Biochemist: The target is 50S ribosomal protein L22: MKTASARLDNARVSLKHSVAICKELKNKKLEKAKKFLENLRDKKISLNKKYYTKASKQILKILENAEANARVKNLNPERLFVKSAKADKGEVFIRPKSRWRFRGRRAKVTRIEIELEER

The starting minibinder is: GRFRLDITDADTDSSVVREIDLRRGQTVSFPFQIDGRWYEAFARLSPRDPNTVIALAWLLEGGSPDSEPADEPASNMFIQHARLQ

This is the structural model for those sequences.
Amino acid sequence: MKTASARLDNARVSLKHSVAICKELKNKKLEKAKKFLENLRDKKISLNKKYYTKASKQILKILENAEANARVKNLNPERLFVKSAKADKGEVFIRPKSRWRFRGRRAKVTRIEIELEER
Amino acid sequence: GRFRLDITDADTDSSVVREIDLRRGQTVSFPFQIDGRWYEAFARLSPRDPNTVIALAWLLEGGSPDSEPADEPASNMFIQHARLQ
């Protein structure tokens, strides 16, 4: 009831990196989660001796979308916490053949979902 | 069904919007331009969930909609969807 979420089914980022970042987000206050991701994006901190710049950018946008959805529901952003952050293997996408490609090409994607709750 | 795609360059926040019709098993493609760069998007319905669109974009190397696509999808393209009908 007092939740809002956002999802991206086709994130072109590393699954391993996304899982590592999502593990750190659970139960963080929204403001703290945003700062954590911004610091990773900007290489001000590291996680597991890596910065994860691409994945942190994408996850930050998903978090911001979840926040926007929470504001539409009139939830208080100062009371929002990350209830869950999940990264899963997405579906394999096969780009069709074209005049430049004789065969379909496989592309792997990551499914990322963030749920916020008011506490 | 009919879907709205919001395509955003995550590095610049520039965006374009497209509406497309997708049926199960169908792949739709279209070119688009952001900040003077051409891309080709491919979109299809998830086999697991017909309300979910899987879409990726490839940079077209050469600066025109007829240019050869890059080998890998652009990682800076943030493509979101919403079902319209």

Structural biologist: The structures and outcomes here are all computed predictions, and real binding may differ.

Biochemist: The first mutant has asparagine in place of the binder's Asp13, glycine in place of Val53 and threonine in place of Glu68. On the target, Asp13 forms a salt bridge with Lys61, Val53 grazes Asp9 and Asn10, and Glu68 rests on Trp100 and pairs with Arg101. Does predicted binding drop?

Structural biologist: Yes, it drops, and no reliable bound arrangement emerges. Removing acids that face basic residues is a plausible cause, though the substitutions can't be separated. The starting design remains our reference.

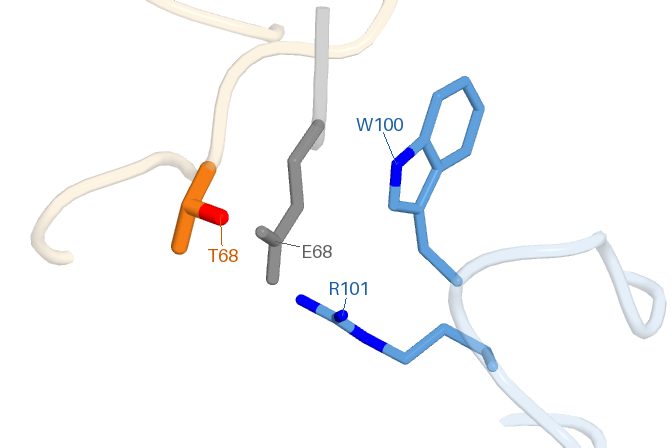
Threonine (orange) in place of Glu68 (gray) beside target Trp100 and Arg101 (blue), with the mutant laid onto the earlier design's pose. Each close-up shows one of several predicted models, with close polar atoms joined by dashes; the discussion ignores those that don't recur across predictions.

Biochemist: Take just leucine in place of Asp13, the partner of target Lys61. Is that predicted to be better, worse or the same?

Structural biologist: Worse, with the binder's placement uncertain. Leucine cannot form a salt bridge, which suggests that the charge matters here.

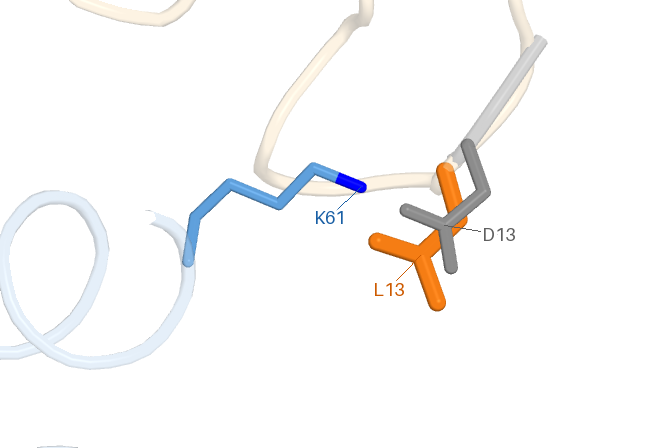
Leucine in place of Asp13, near target Lys61.

Biochemist: Ser46 hydrogen-bonds to target Glu91. If the reference acquires phenylalanine in place of Ser46, which way is binding expected to move?

Structural biologist: Downward, most likely. The new contacts can't be assigned, but phenylalanine lacks the hydroxyl and may be too bulky for this loop.

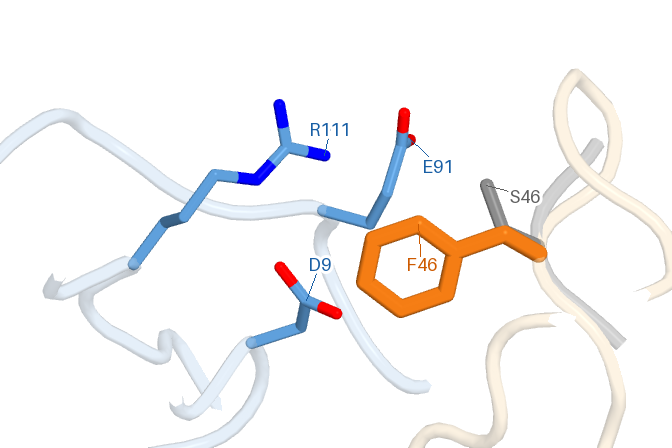
Phenylalanine in place of Ser46, with target Asp9, Glu91 and Arg111.

Biochemist: Explain the effect of histidine in place of Arg48, isoleucine in place of Phe78 and asparagine in place of Gln80. On the target, Arg48 pairs with Glu91, Phe78 nestles against Leu8, Gln58, Lys61 and Ile62, and Gln80 skims Leu8 and Asn65.

Structural biologist: They impair predicted binding and leave no dependable pose. Losing the salt bridge or the ring's broad packing surface could each contribute.

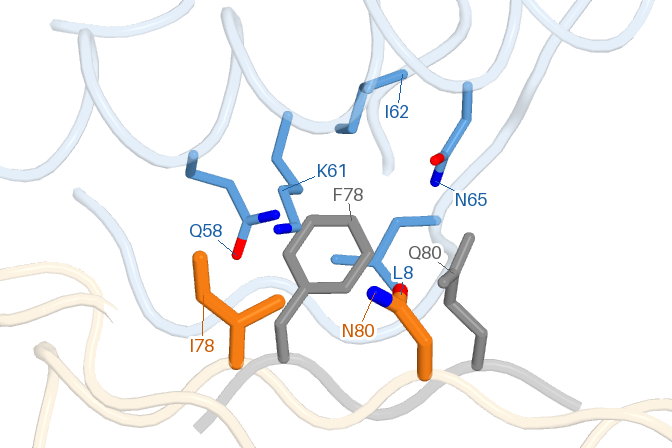
Isoleucine in place of Phe78 and asparagine in place of Gln80, with target Leu8, Gln58, Lys61, Ile62 and Asn65.

Biochemist: Evaluate valine in place of Ile79, a strand residue that only brushes target Leu8 and Asn10. Better binder, worse or equivalent?

Structural biologist: A worse binder, as modelled, with no convincing placement. Such marginal contacts don't explain the result.

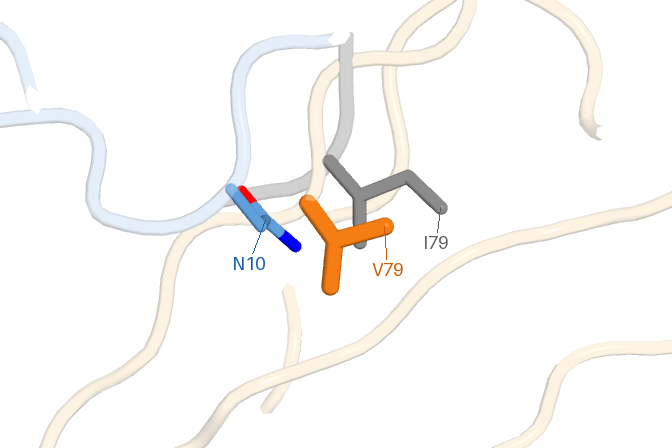
Valine in place of Ile79, near target Asn10.

Biochemist: Asp11, in a loop, makes a salt bridge with target Lys57. Tell me what glutamine in its place does to affinity.

Structural biologist: It lowers predicted affinity, and the bound geometry becomes unclear. Glutamine is polar but neutral, so it probably offers less attraction to this lysine-rich target helix.

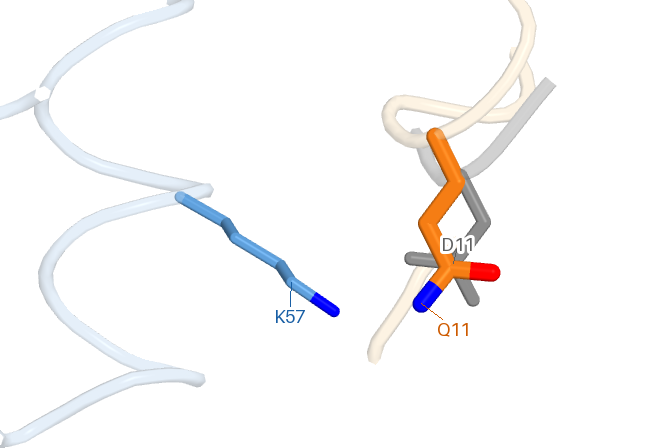
Glutamine in place of Asp11, near target Lys57.

Biochemist: Judge arginine in place of Pro47, a loop residue that hardly reaches target Glu91. Does predicted binding drop?

Structural biologist: No, it climbs sharply, and this mutant becomes the reference. Arg47 makes a backbone hydrogen bond with target Glu91 and bonds to the backbone of target Val92. Binder Arg48 loses its hold on Glu91, while Ser75 now leans on target Lys54 and Met77 gains a backbone hydrogen bond with target Gln58. Replacing proline frees a backbone NH and relaxes the loop, which may matter as much as the new side chain.

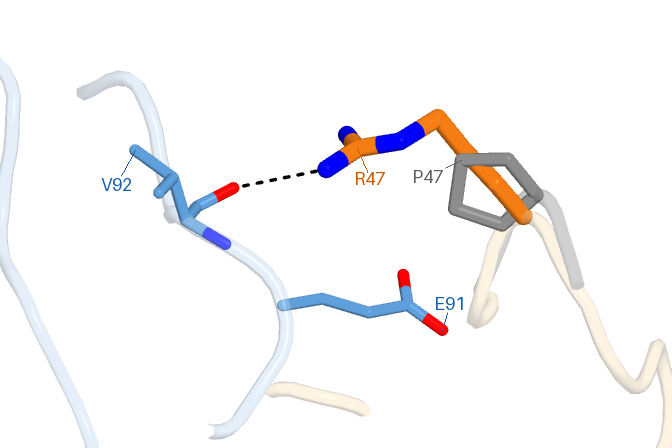
Arginine in place of Pro47, with target Glu91 and Val92.

Biochemist: Ser75 touches target Lys54 and has a backbone hydrogen bond with Gln58. Is aspartate in its place better, worse or the same for binding?

Structural biologist: About the same in the prediction, so it isn't kept. Asp75 still touches Lys54 and adds a salt bridge to it, but the Gln58 bond goes. The two changes may cancel.

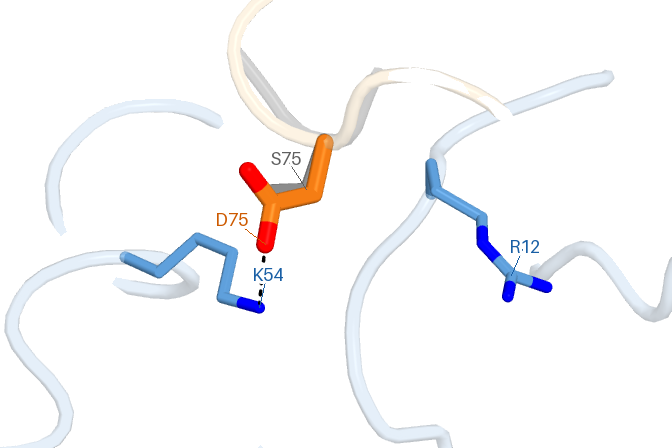
Aspartate in place of Ser75, with target Arg12 and Lys54.

Biochemist: Suppose the reference acquires isoleucine in place of Ala10, valine in place of Ile54 and serine in place of Ala70. On the target, Ala10 meets Lys61, Ile54 lies against Asp9 and Phe93, and Ala70 grazes Arg95 and Arg101. Where does modelled binding move?

Structural biologist: Upward, most likely, and all three carry forward. Ile10 lies along target Lys57 and Gln58, Val54 keeps only Phe93, and Ser70 makes a backbone hydrogen bond with Arg95. Binder Arg48 touches target Glu91 again, while Asp66 loses a salt bridge with target Arg99. The helix packing or the new bond may help, but neither is isolated.

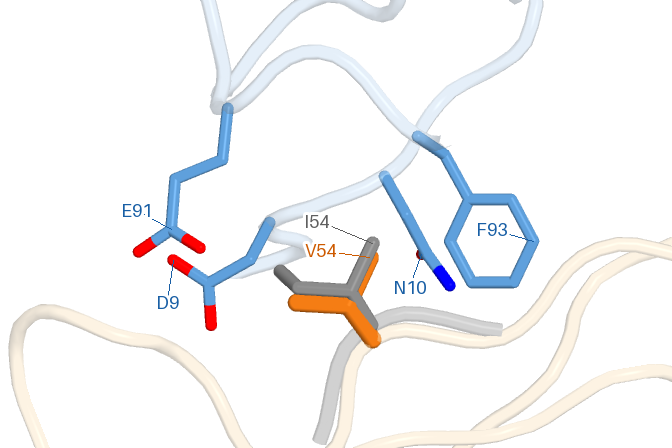
Valine in place of Ile54, with target Asp9, Asn10, Glu91 and Phe93.

Biochemist: Explain the effect of glutamine in place of Arg44, serine in place of Thr52 and tyrosine in place of Glu72. On the target, Arg44 rests on Phe93, Thr52 hydrogen-bonds to Arg7 and touches Asp9, and Glu72 pairs with Arg12.

Structural biologist: They impair computed binding. Gln44 keeps Phe93, and it and Arg48 bond to the target backbone at Ile94 and Lys89, respectively. But Ser52 and Tyr72 scarcely reach the old partners, and those losses probably outweigh the gains.

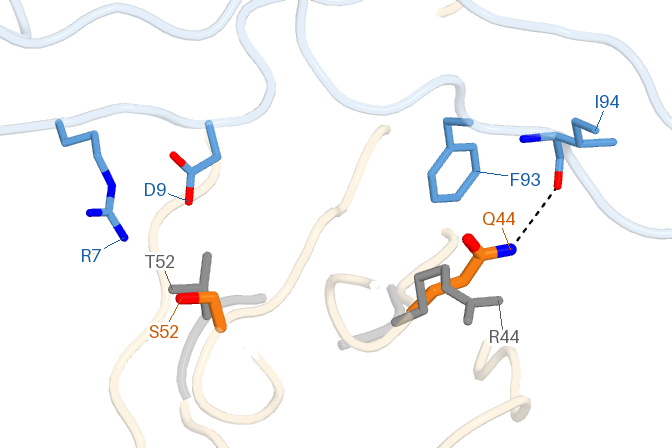
Glutamine in place of Arg44 and serine in place of Thr52, with target Arg7, Asp9, Phe93 and Ile94.

Biochemist: Evaluate isoleucine in place of Thr27, a loop residue against target Pro96. Better, worse or equivalent?

Structural biologist: Roughly equivalent as predicted, so the reference stands. Ile27 also sits on Pro96, suggesting either branched side chain serves. Binder Arg47 gains a salt bridge with target Glu91 as Arg48 loses its packing there.

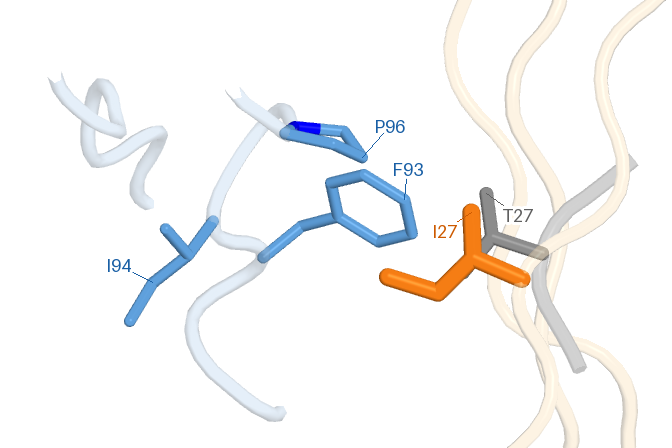
Isoleucine in place of Thr27, with target Phe93, Ile94 and Pro96.

Biochemist: Tell me what tyrosine in place of Ile10, glutamate in place of Asp13 and valine in place of Phe42 do to affinity. On the target, Ile10 contacts Lys57 and Gln58, Asp13 now only skims Lys61, and Phe42 covers Phe93, Arg95 and Pro96.

Structural biologist: They greatly lower expected affinity. Tyr10 and Glu13 make no lasting contact, and Val42 reaches only Pro96. Among other shifts, binder Trp58 leaves target Phe93 and meets Pro96. Disrupted aromatic packing is a likely contributor, though any of the three could be responsible.

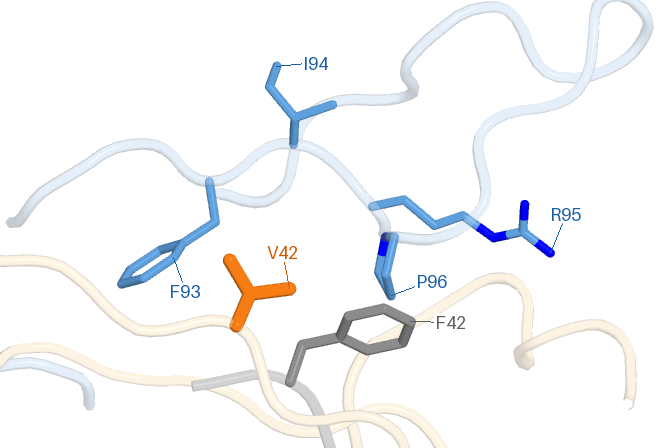
Valine in place of Phe42, with target Phe93, Ile94, Arg95 and Pro96.

Biochemist: Judge tyrosine in place of Ser70, tryptophan in place of Pro73 and aspartate in place of Ala74. On the target, Ser70 has its backbone bond with Arg95, Pro73 fits against Arg12 and Ala107, and Ala74 brushes Arg12. Does predicted binding drop?

Structural biologist: Yes, steeply. Tyr70 keeps the bond, Trp73 retains only Arg12, and Asp74 has no stable partner. Binder Glu72 loses its salt bridge with Arg12, and Ser75 and Met77 lose their bonds with target Gln58. Together the substitutions may unseat this loop.

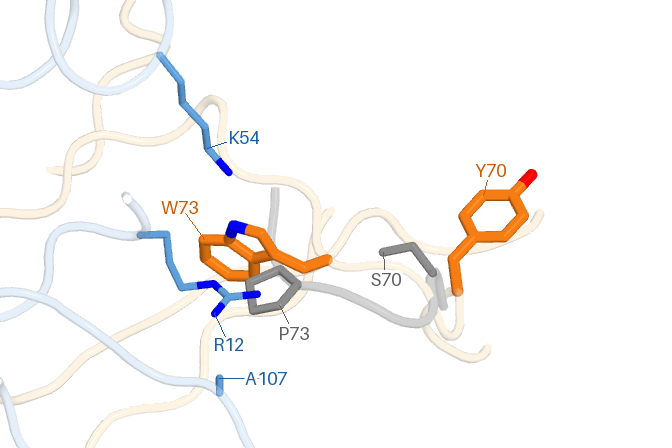
Tryptophan in place of Pro73 and tyrosine in place of Ser70, with target Arg12, Lys54 and Ala107.

Biochemist: Met77 sits in a strand and has a backbone hydrogen bond with target Gln58. Is arginine in its place better, worse or the same?

Structural biologist: Far worse in the prediction, with no trustworthy pose. A backbone bond doesn't explain that; perhaps methionine supports the binder's own packing.

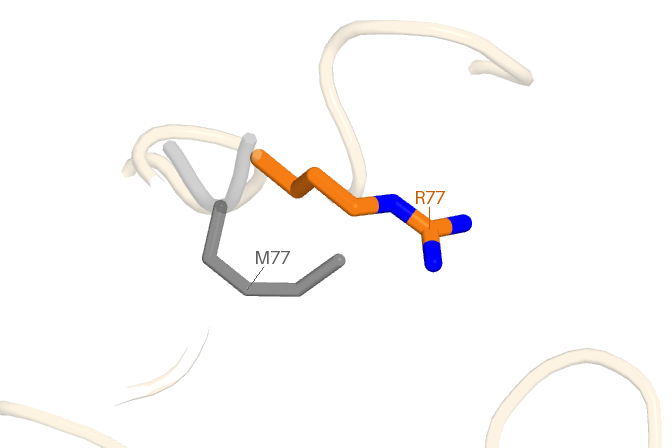
Arginine in place of Met77, with no target residue near enough to be drawn.

Biochemist: Suppose the reference acquires valine in place of Ile10, isoleucine in place of Val54 and aspartate in place of Ser75. On the target, Ile10 touches Lys57 and Gln58, Val54 touches Phe93, and Ser75 meets Lys54 and Gln58. Which way is binding expected to move?

Structural biologist: Upward, most likely, making this the reference. Val10 lies against target Lys57 and Lys61, Ile54 reaches Asp9 as well as Phe93, and Asp75 forms a salt bridge with target Lys54. Aspartate alone makes little difference in the earlier mutant, so the gain probably involves the other substitutions or the combination.

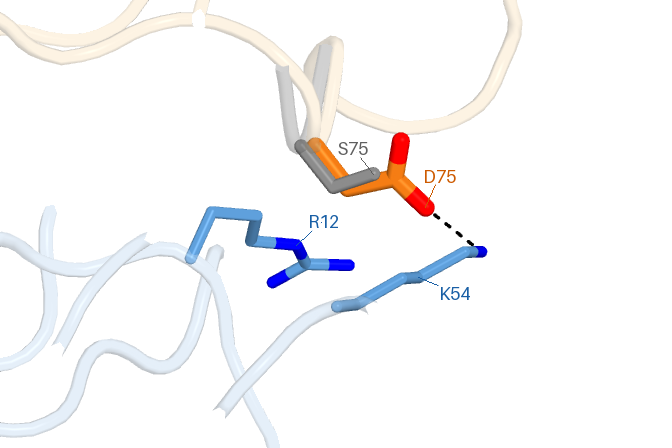
Aspartate in place of Ser75, with target Arg12 and Lys54.

Biochemist: Explain the effect of glutamate in place of Gln26, valine in place of Ala41 and tyrosine in place of Trp58. Only Trp58 contacts the target consistently, at Phe93 and Arg95.

Structural biologist: They impair modelled binding. Glu26 and Val41 find no steady partner, and Tyr58 keeps only Arg95. Binder Glu68 gains packing against target Arg101, but Ile54 loses its packing and Asp49 its salt bridge with target Arg7. The smaller ring may cover Phe93 poorly, though the other substitutions could act indirectly.

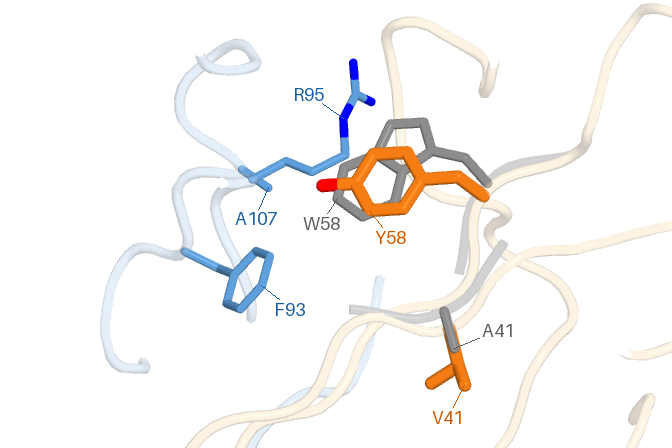
Tyrosine in place of Trp58 and valine in place of Ala41, with target Phe93, Arg95 and Ala107.

Biochemist: Evaluate asparagine in place of Asp66, a loop residue with a backbone hydrogen bond to target Arg99. Better, worse or equivalent?

Structural biologist: About equivalent as computed, and it isn't adopted. Asn66 keeps that bond, which presumably doesn't need the charge.

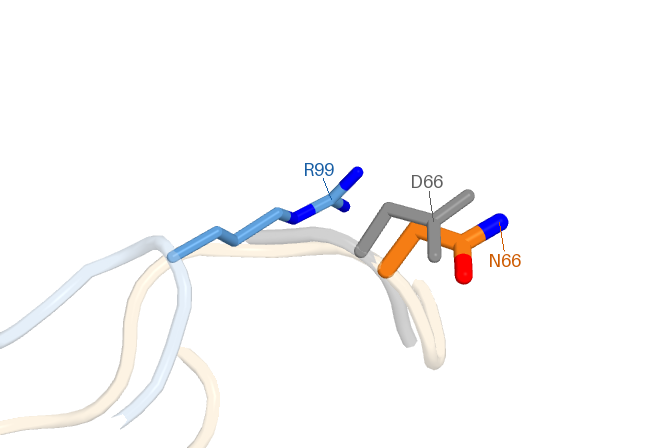
Asparagine in place of Asp66, near target Arg99.

Biochemist: Pro73 rests against target Arg12 and Ala107. Tell me what glutamate in its place does to affinity.

Structural biologist: It lowers predicted affinity severely. Glu73 holds no steady contact. Binder Asp49 loses its salt bridge with target Arg7, Thr52 and Ile54 come off target Asp9, and Arg48 approaches the like-charged target Arg111, although Trp58 gains target Ala107. Proline's compact, rigid ring probably sets the loop's fit, which would also agree with the mutant carrying tryptophan here.

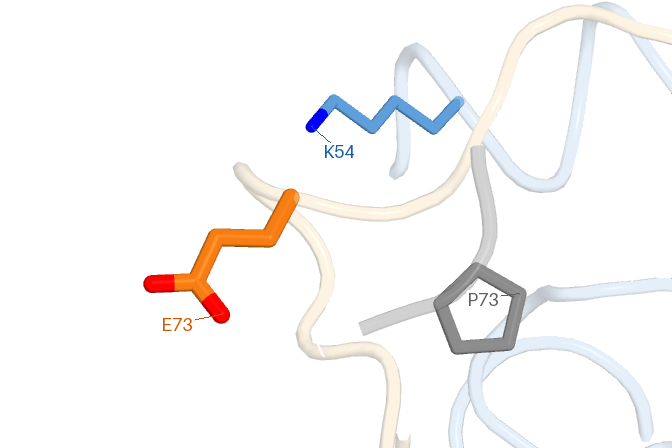
Glutamate in place of Pro73, near target Lys54, with the old binder laid onto the new pose.

Biochemist: Which design comes out best overall?

Structural biologist: The one with valine in place of Ala10, arginine in place of Pro47, serine in place of Ala70 and aspartate in place of Ser75. It is predicted to bind far better than the start, with a confidently modelled interface.

Its sequence is: GRFRLDITDVDTDSSVVREIDLRRGQTVSFPFQIDGRWYEAFARLSRRDPNTVIALAWLLEGGSPDSEPSDEPADNMFIQHARLQ

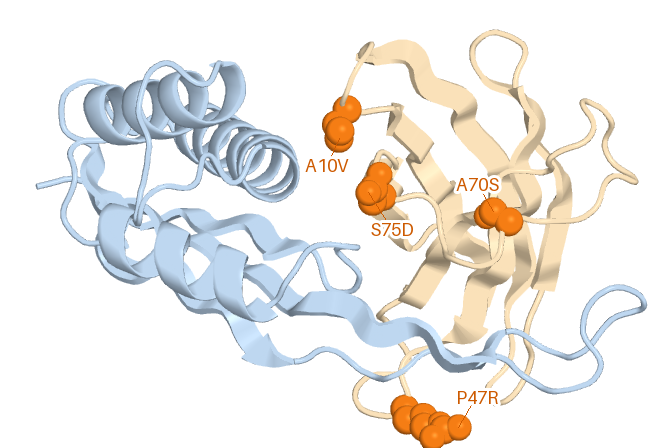
The whole final complex, with the target pale blue, the binder pale orange and the side chains that differ from the start as orange spheres.

Biochemist: So what does this target want from a binder?

Structural biologist: The predictions favor a broad packing surface bordered by acids. Binder Phe42, Arg44, Ile54, Leu56 and Trp58 gather around target Phe93, while Phe78 lies against target Leu8, Lys61 and Ile62. Binder Asp11, Asp13 and Asp75 pair with the target's helical lysines, and Asp49, Glu68, Asp71 and Glu72 with its arginines. Not every acid counts equally: charge seems important at binder positions 11 and 13, and much less so at 66 and 75.

They also favor arginine over proline at binder position 47, the clearest single gain, and keeping Ser46, Pro73, Met77 and Ile79. Avoid neutralizing Asp11 or Asp13, a bulky ring at 46, glutamate at 73 and arginine at 77. A branched aliphatic residue at 10 and the original aromatic rings at 42, 58 and 78 look preferable too, though that evidence comes only from combined substitutions.